A binder for this site must engage two kinds of surface at once: a helix that mixes nonpolar side chains with polar and charged ones, and a neighbouring strand with backbone groups available for hydrogen bonding. The target is an AsnC/Lrp transcription regulator ligand-binding domain protein from Alphaproteobacteria, and the binder is a nanobody. Structures and effects on binding are all computed predictions, with no laboratory measurement behind them.

Target sequence: MKTFFVQIKCELGKTYDVADQLVHRSIASEIYSTAGHFDLIAKFHVNDSVEIGQFIAENVQSLNNIRDTETIVAYRAFS

Starting nanobody: QVQLQESGGGLVQAGGSLRLSCAASGNISSFLYMGWYRQAPGKEREFVAGINWRGRIKYADSVKGRFTISRDNAKNTVYLQMNSLKPEDTAVYYCAVYIRPPSGPLLAELYWGQGTQVTVSS

A model of the two together, with the target as the first chain:
């Protein structure tokens, strides 16, 4: 299993709509509402065979009302 | 900790009906989404029906007019009424819920049920 996070910048006033699209796809294990440059953070778990960039393009960046995304790949946690 | 329990699956003849239930228990502040998914042997899991916190309902095209999703918020339960069943509806059916915990920064966390088998004979 690969774990990664995608920070999502939504179109103005559309954060709710983007979150609704994410939950209907049921692909993110956790969703956070954030303050700052991005509006949402979504956590994903995929099989090791899955190419992360393609997964994000097909399942996240394809959604409506997203302005930008930034991927954070998680490596083994310390301690 | 949240647990999901599906029930209502079984064997039914084509044209028949089944009603699936998924009850959630544990430390739950609110439900943001409740849905049903299915996986047939050798296939990827696919969306069947979902209902969000405002009551917006979506169905897969293959089940529209035959399946009905509903929920009982007092019982933390989502239902799937399956009518006019076809052999191609044969699959393990999973419920999925997005739950907001009572505290912390988490908006929604996804939980999956263990699955219930639905088999439709011709």
């Amino acid at each position: 299993m690969k774990t990664f996070f995608v920070q999502i910048k939504c179109e103005l006033g559309k954060t709710y709509d983007v979150a609704d699209q994410l939950v209907h796809r049921s692909i993110a294990s956790e969703i956070y509402s954030t303050a700052g440059h991005f509006d949402l953070i979504a956590k994903f778990h995929v099989n090791d065979s899955v190419e992360i960039g393609q997964f994000i393009a097909e399942n996240v960046q394809s959604l409506n009302n997203i302005r930008d995304t930034e991927t954070i790949v998680a490596y083994r946690a310390f301690s | 900790q949240v647990q999901l329990q599906e029930s209502g699956g079984g064997l039914v003849q084509a044209g028949g009906s089944l009603r699936l239930s998924c009850a959630a228990s544990g430390n739950i502040s609110s439900f943001l989404y409740m849905g049903w998914y299915r996986q047939a042997p050798g296939k990827e899991r696919e969306f069947v029906a979902g209902i969000n916190w405002r009551g917006r309902i979506k169905y897969a095209d293959s089940v529209k007019g035959r399946f009905t999703i509903s929920r009982d918020n007092a019982k933390n339960t989502v239902y799937l009424q399956m009518n006019s069943l076809k052999p191609e509806d044969t699959a393990v059916y999973y419920c999925a819920v997005y739950i907001r915990p009572p505290s912390g920064p988490l908006l929604a966390e996804l939980y999956w049920g263990q699955g219930t088998q639905v088999t439709v004979s011709s």

Numbering is sequential along each chain and follows no antibody scheme. At the start, the binder's Tyr33, Asn52, Trp53 and Lys58 face the target helix from Tyr16 to His24. Framework residues Tyr37 and Trp112 meet the target's loop residue Ser26, while Tyr98 of CDR3 spans target Val23, Ser26, Ala28 and Ile31. Binder residues 107, 108 and 110 pair backbone to backbone with the target strand at Ile31 and Ser29. Each round is compared with the current lead, initially this design.

## Round 1: E109H

E109H leaves computed binding about the same, and the lead stands. The binder's Glu109 sits near the like-charged target Glu30, whereas histidine packs against it. Removing that apparent repulsion brings no evident benefit alone.

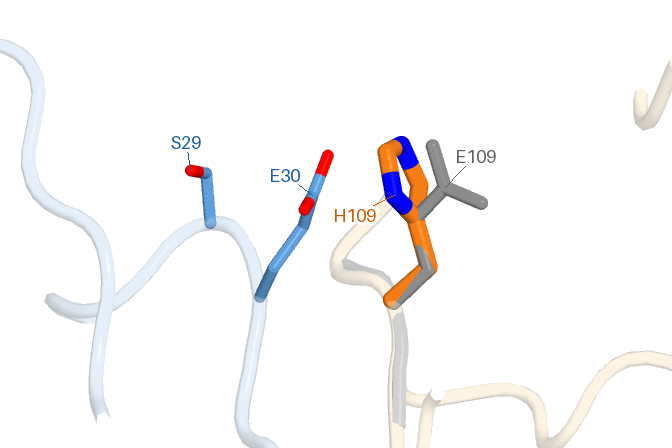
E109H beside target Ser29 and Glu30, with the old side chain in gray, the new one in orange and target residues in blue. Dashes in these pictures mark polar contacts in a single prediction; the text counts only contacts that most of the models share.

## Round 2: P105N

With P105N, computed binding holds steady, so the change is not kept. Proline in CDR3 rests on target Tyr32, while asparagine only grazes Tyr32 and Ser33. The proline's packing appears dispensable.

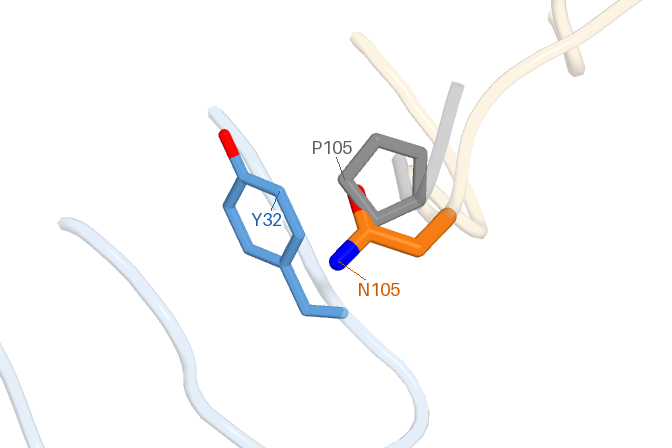
P105N next to target Tyr32.

## Round 3: L32F

L32F sends computed binding up and gives a new lead. Leucine at this CDR1 position has no lasting target contact, but phenylalanine lies against Tyr16, Ala19 and Val23 of the target helix. Its longer, flat side chain probably reaches a nonpolar patch that leucine misses. The binder also gains packing of Phe47 on target His24 and Leu107 on target Tyr16, while its Tyr98 loses touch with target Ile31.

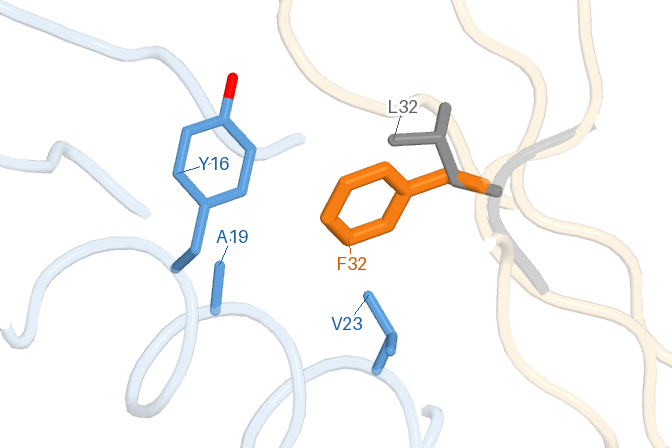
L32F with target Tyr16, Ala19 and Val23.

## Round 4: Y98M

Under Y98M, computed binding goes down sharply, and the lead is retained. The binder's Tyr98 packs against target Val23, Ser26 and Ala28 and hydrogen-bonds to the Ala28 backbone. Methionine has neither the ring nor the hydroxyl, which may explain the loss. The variant's placement on the target is too uncertain for its contacts to be read.

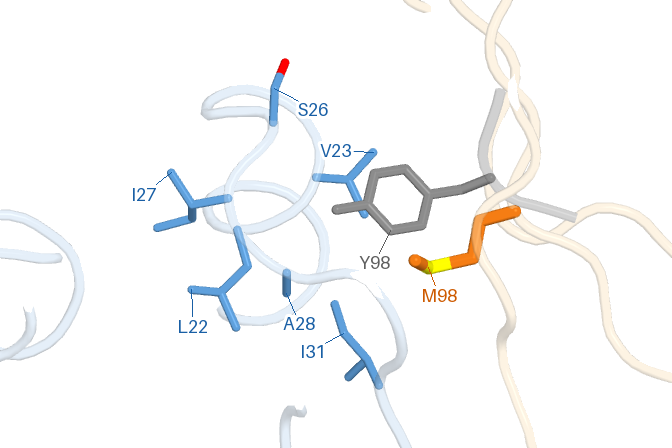
Y98M among target residues including Val23, Ser26, Ala28 and Ile31.

## Round 5: I99T

I99T makes no real difference to computed binding and is set aside. Neither isoleucine nor threonine keeps contact with the target from this CDR3 position, consistent with its tolerating a smaller, more polar residue.

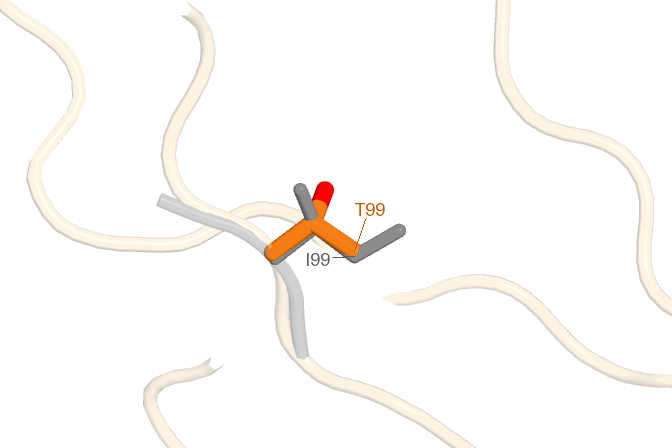
I99T, with no target residue near enough to be drawn.

## Round 6: F32S

F32S takes computed binding far down, so phenylalanine stays. Serine gives up all the packing on target Tyr16, Ala19 and Val23, and the binder's Tyr98 no longer packs on target Ala28. A small polar side chain presumably leaves the helix patch uncovered.

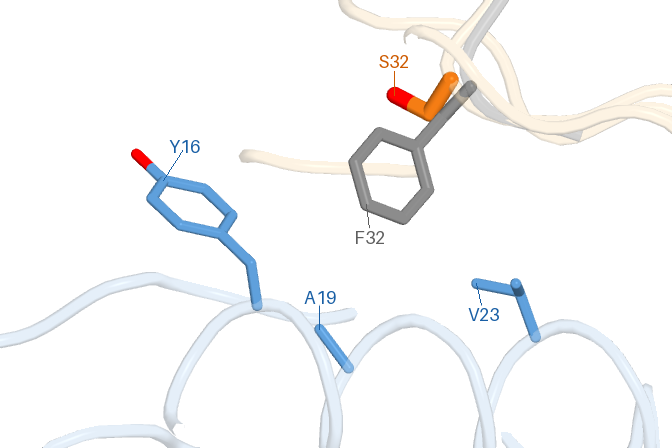
F32S opposite target Tyr16, Ala19 and Val23.

## Round 7: R100Y

After R100Y, computed binding goes down, and the change is dropped. Arginine and tyrosine at this CDR3 position both merely brush target Tyr16, so the contacts do not explain the decline.

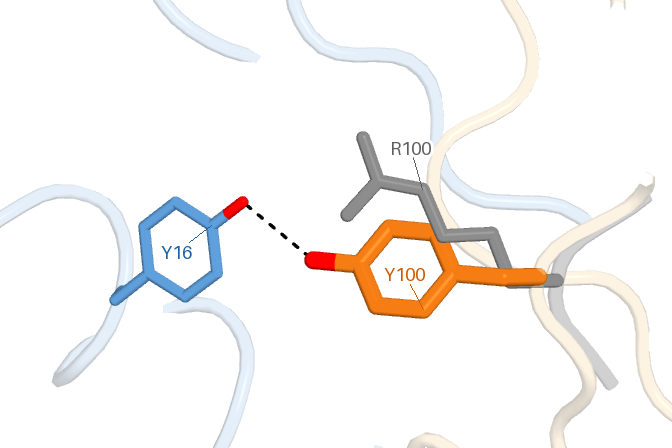
R100Y near target Tyr16.

## Round 8: L110Y

L110Y drives computed binding down steeply, leaving the lead in place. Tyrosine keeps leucine's packing on target Ser26 and Ser29 and the backbone hydrogen bond with Ser29. However, the binder's Trp112 loses its contact with target Ser26. The larger ring may crowd this junction of CDR3 and framework, although the contact change is small for so large an effect.

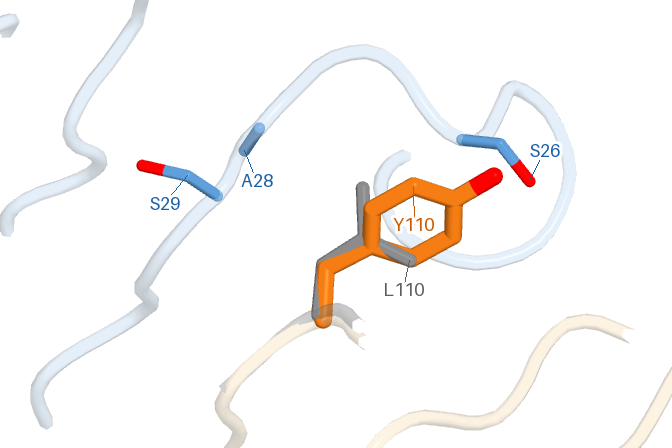
L110Y with target Ser26, Ala28 and Serine 29.

## Round 9: F32W

With F32W, computed binding goes down, and the lead keeps phenylalanine. Tryptophan covers the same target residues, Tyr16, Ala19 and Val23, but the binder's Trp53 and Leu107 both lose their packing on Tyr16. The double ring may be too bulky to share the patch with its neighbours.

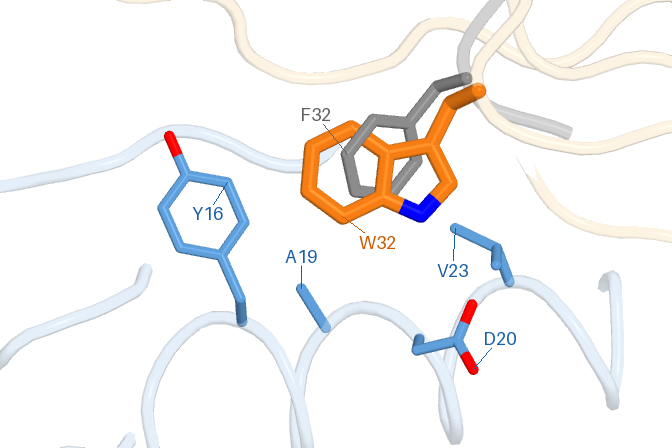
F32W against target Tyr16, Ala19, Asp20 and Val23.

## Round 10: A96L

A96L moves computed binding up and is carried forward. Both alanine and leucine, at the base of CDR3, make only glancing contact with target Ser26, and the binder's Leu110 stops packing on that residue. The contacts do not account for the gain; better packing within the nanobody is one possibility.

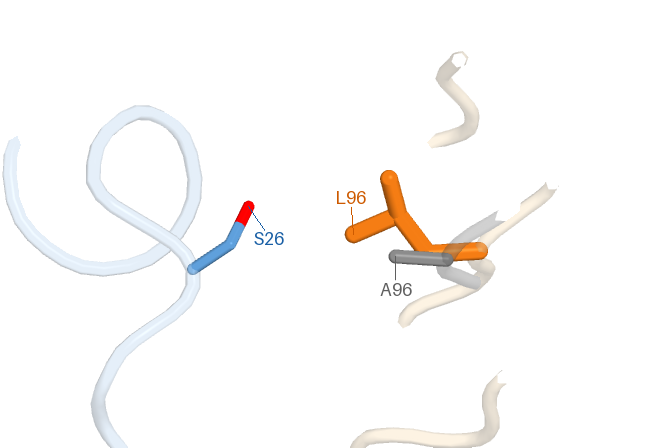
A96L near target Ser26.

## Round 11: I99V+P101G+P105N+E109H

For I99V+P101G+P105N+E109H, computed binding goes up, and all four CDR3 changes enter the lead. Binder positions 99 and 101 have no stable target contact before or after. Asn105 trades proline's packing on target Tyr32 for a backbone hydrogen bond with target Ser33, extending the strand pairing. His109 packs against target Glu30 and removes the like-charge pair. Elsewhere, the binder's Ala108 gains packing on target Ile31, while its Leu106 leaves target Glu30 and its Leu107 leaves target Tyr32.

P105N and E109H are each neutral alone in an earlier background, and no single change can be credited here. The set may let the loop settle more closely along the strand.

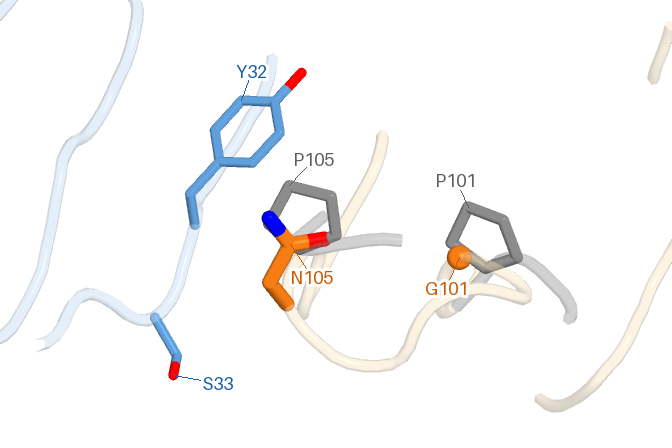
P105N and P101G with target Tyr32 and Ser33.

## Round 12: Y33R+R54M+L106F+H109T

Y33R+R54M+L106F+H109T brings computed binding down a long way, and none of it is kept. The binder's Arg33 preserves tyrosine's packing on target Val23 and His24 and its hydrogen bond to His24. Position 54 stays clear of the target. Phe106 packs on target Ser33 where leucine meets Tyr32, and Thr109 only skims target Ser29 and Glu30.

The binder's Asn105 loses its backbone bond with target Ser33, its Arg100 loses a hydrogen bond that the lead makes to target Tyr16, and its Leu107 shifts from Tyr16 to target Tyr32. CDR3 seems to be displaced, but the responsible change cannot be singled out.

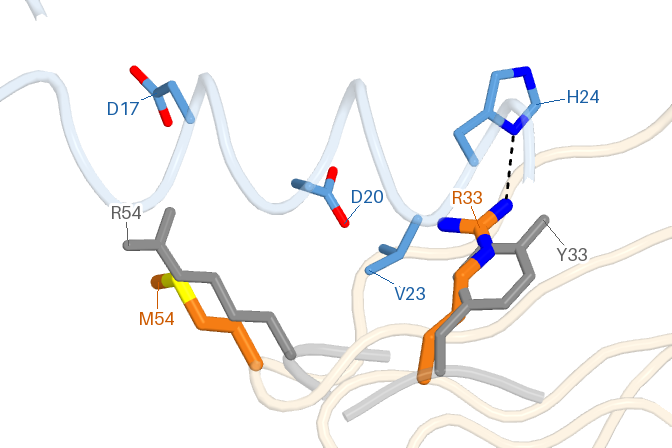
Y33R and R54M with target Asp17, Asp20, Val23 and His24.

## Round 13: F32L

Reverting with F32L sends computed binding far down, so the lead is unchanged. Leucine again fails to engage target Tyr16, Ala19 and Val23. The binder's Arg100 also loses its hydrogen bond to Tyr16, although its Leu106 regains target Glu30. The CDR3 changes do not appear to make up for losing the helix contact.

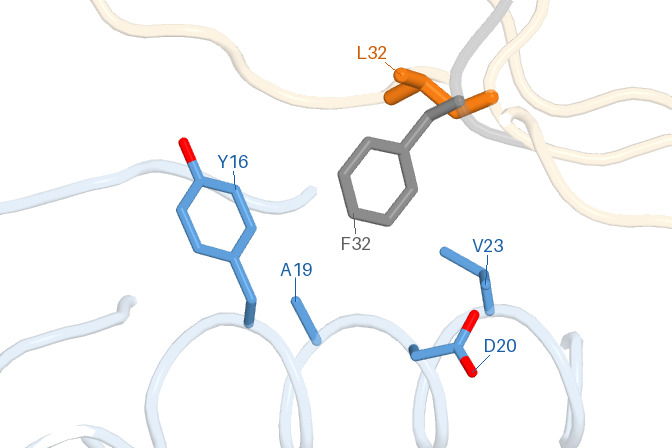
F32L facing target Tyr16, Ala19, Asp20 and Val23.

## Round 14: F32M

F32M keeps computed binding roughly level and is not adopted. Methionine replaces the ring's packing with a faint contact to target Ala19, and the binder's Trp112 comes away from target Ser26. Given the result with leucine, the contacts do not explain this tolerance. A long, flexible nonpolar chain may partly fill the space, and an aromatic ring is evidently not essential to the prediction.

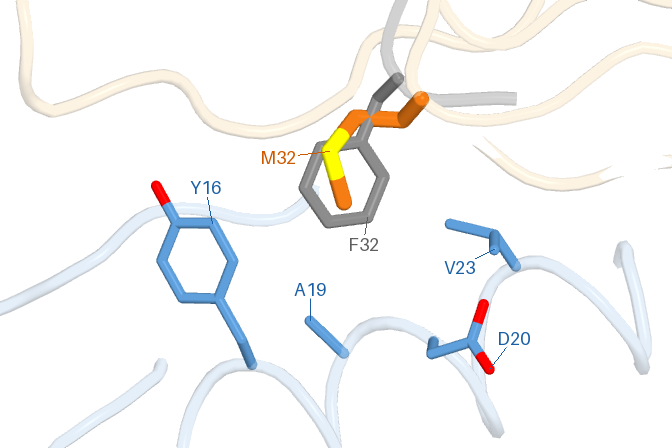
F32M alongside target Tyr16, Ala19, Asp20 and Val23.

## Round 15: Y33L+L96E+Y98A+L106R

With Y33L+L96E+Y98A+L106R, computed binding goes down heavily, and the lead stands. The binder's Leu33 keeps target Val23 but loses tyrosine's packing and hydrogen bond with His24. Ala98 likewise retains only Val23, giving up target Ser26 and Ala28. Glu96 adds a hydrogen bond to target Ser26, and Arg106 packs on target Tyr32 as leucine does.

Elsewhere, the binder's Tyr37 loses a hydrogen bond to the target's Arg25 backbone, and its Asn52 disengages from target Asp20. Its Phe32 gains packing on Asp20, and its Asn105 gains a backbone-mediated bond to target Ser33. Losing two tyrosines is a plausible cause, in keeping with Y98M, but the four changes are not separated.

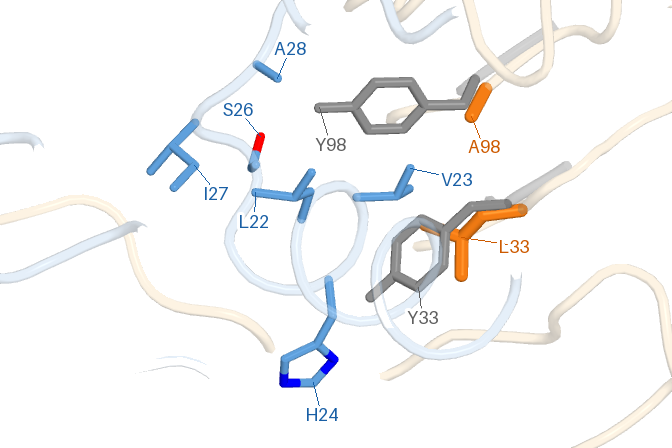
Y98A and Y33L with target residues including Val23, His24, Ser26 and Ala28.

## Round 16: L107I

L107I has little effect on computed binding, and leucine remains. Isoleucine preserves the backbone hydrogen bond with target Ile31 and the packing on target Ile31 and Ser33, while exchanging target Tyr16 for Tyr32. Either branched nonpolar residue seems able to support the strand pairing.

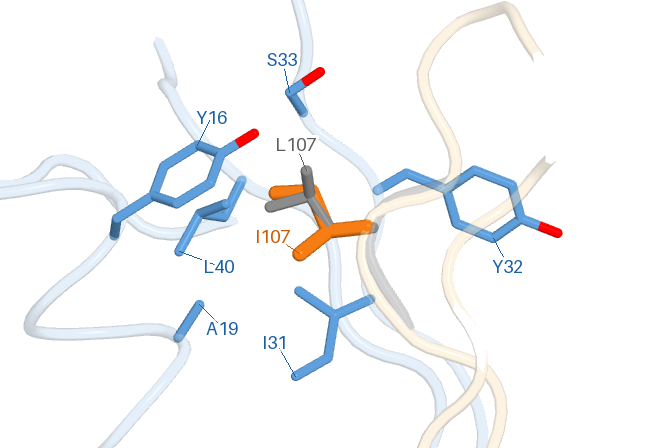
L107I among target residues including Tyr16, Ile31, Tyr32 and Ser33.

## Round 17: W53D+K58R+R100Q+H109N

W53D+K58R+R100Q+H109N leaves computed binding essentially unchanged, and the set is not kept. In CDR2, Asp53 replaces tryptophan's packing on target Tyr16 and Asp20 with a hydrogen bond to Tyr16. Arg58 keeps lysine's contact with target His24 and adds a salt bridge to Asp20. In CDR3, Gln100 loses arginine's bond to target Tyr16, and Asn109 has only slight contact with target Ser29 and Glu30.

The binder's Asn52 and Arg54 pick up contacts with target Tyr16 as its Leu107 loses one, and its Phe32 takes over packing on target Asp20 from Asn52. Gains and losses may cancel, suggesting that this end of the helix accepts more than one arrangement.

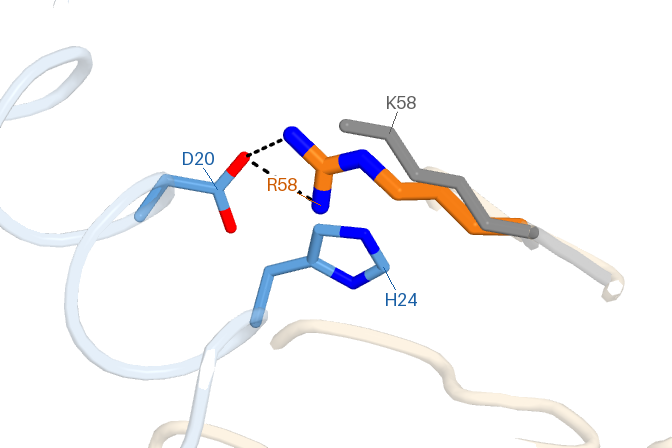
K58R with target Asp20 and His24.

## Round 18: F32K

F32K pushes computed binding down sharply and is discarded. Lysine forms a salt bridge with target Asp20 but abandons the packing on Tyr16, Ala19 and Val23. The binder's Asn52 loses its hold on Asp20, and its Tyr37 loses a hydrogen bond to the target's His24 backbone, while its Leu107 gains target Tyr32. The charge pair apparently cannot repay the lost nonpolar and polar contacts.

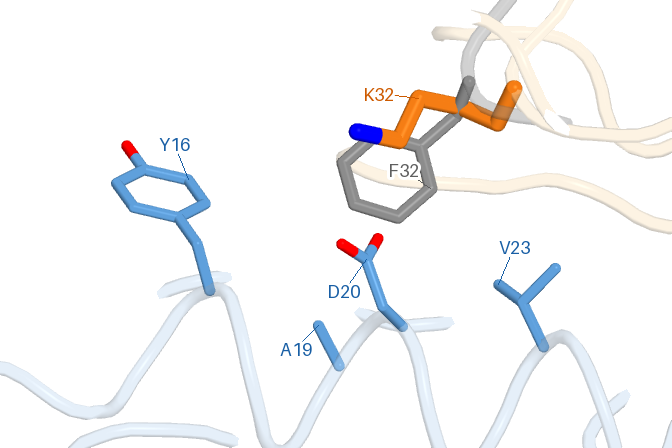
F32K with target Tyr16, Ala19, Asp20 and Val23.

## The final design and what the predictions favor

The best design is the lead from round 11, carrying L32F+A96L+I99V+P101G+P105N+E109H. Its computed binding is far above that of the starting nanobody, and its interface is predicted with confidence.

Final sequence: QVQLQESGGGLVQAGGSLRLSCAASGNISSFFYMGWYRQAPGKEREFVAGINWRGRIKYADSVKGRFTISRDNAKNTVYLQMNSLKPEDTAVYYCLVYVRGPSGNLLAHLYWGQGTQVTVSS

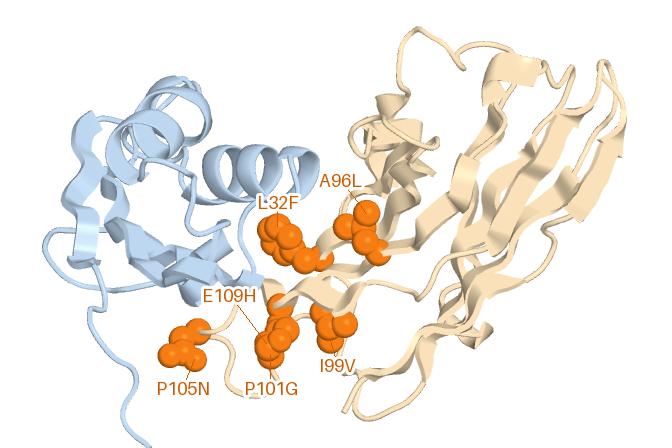
The whole final complex, with the target in pale blue, the binder in pale orange and side chains that differ from the start as orange spheres.

On the helix, the predictions favor a sizeable nonpolar side chain at binder position 32, over target Tyr16, Ala19 and Val23. Phenylalanine suits it and methionine is tolerated, whereas tryptophan does worse, and leucine, serine and lysine far worse. They also favor Tyr98, whose ring and hydroxyl engage the target from Val23 to Ala28. The binder's Tyr33, Tyr37, Phe47 and Asn52 complete the modelled network around target Asp20, His24 and Ser26, though none is tested alone.

Along the strand, the favored design pairs the backbone of binder residues 105, 107, 108 and 110 with target Ser33, Ile31 and Ser29. Leucine or isoleucine serves at binder position 107, and leucine is preferred to tyrosine at 110. Leu96 is favored over alanine and Arg100 over tyrosine, for reasons the contacts leave open.

The predictions argue against stripping the ring and hydroxyl from the binder's Tyr98, adding bulk at its positions 32 and 110, or trading nonpolar coverage of the target helix for a salt bridge.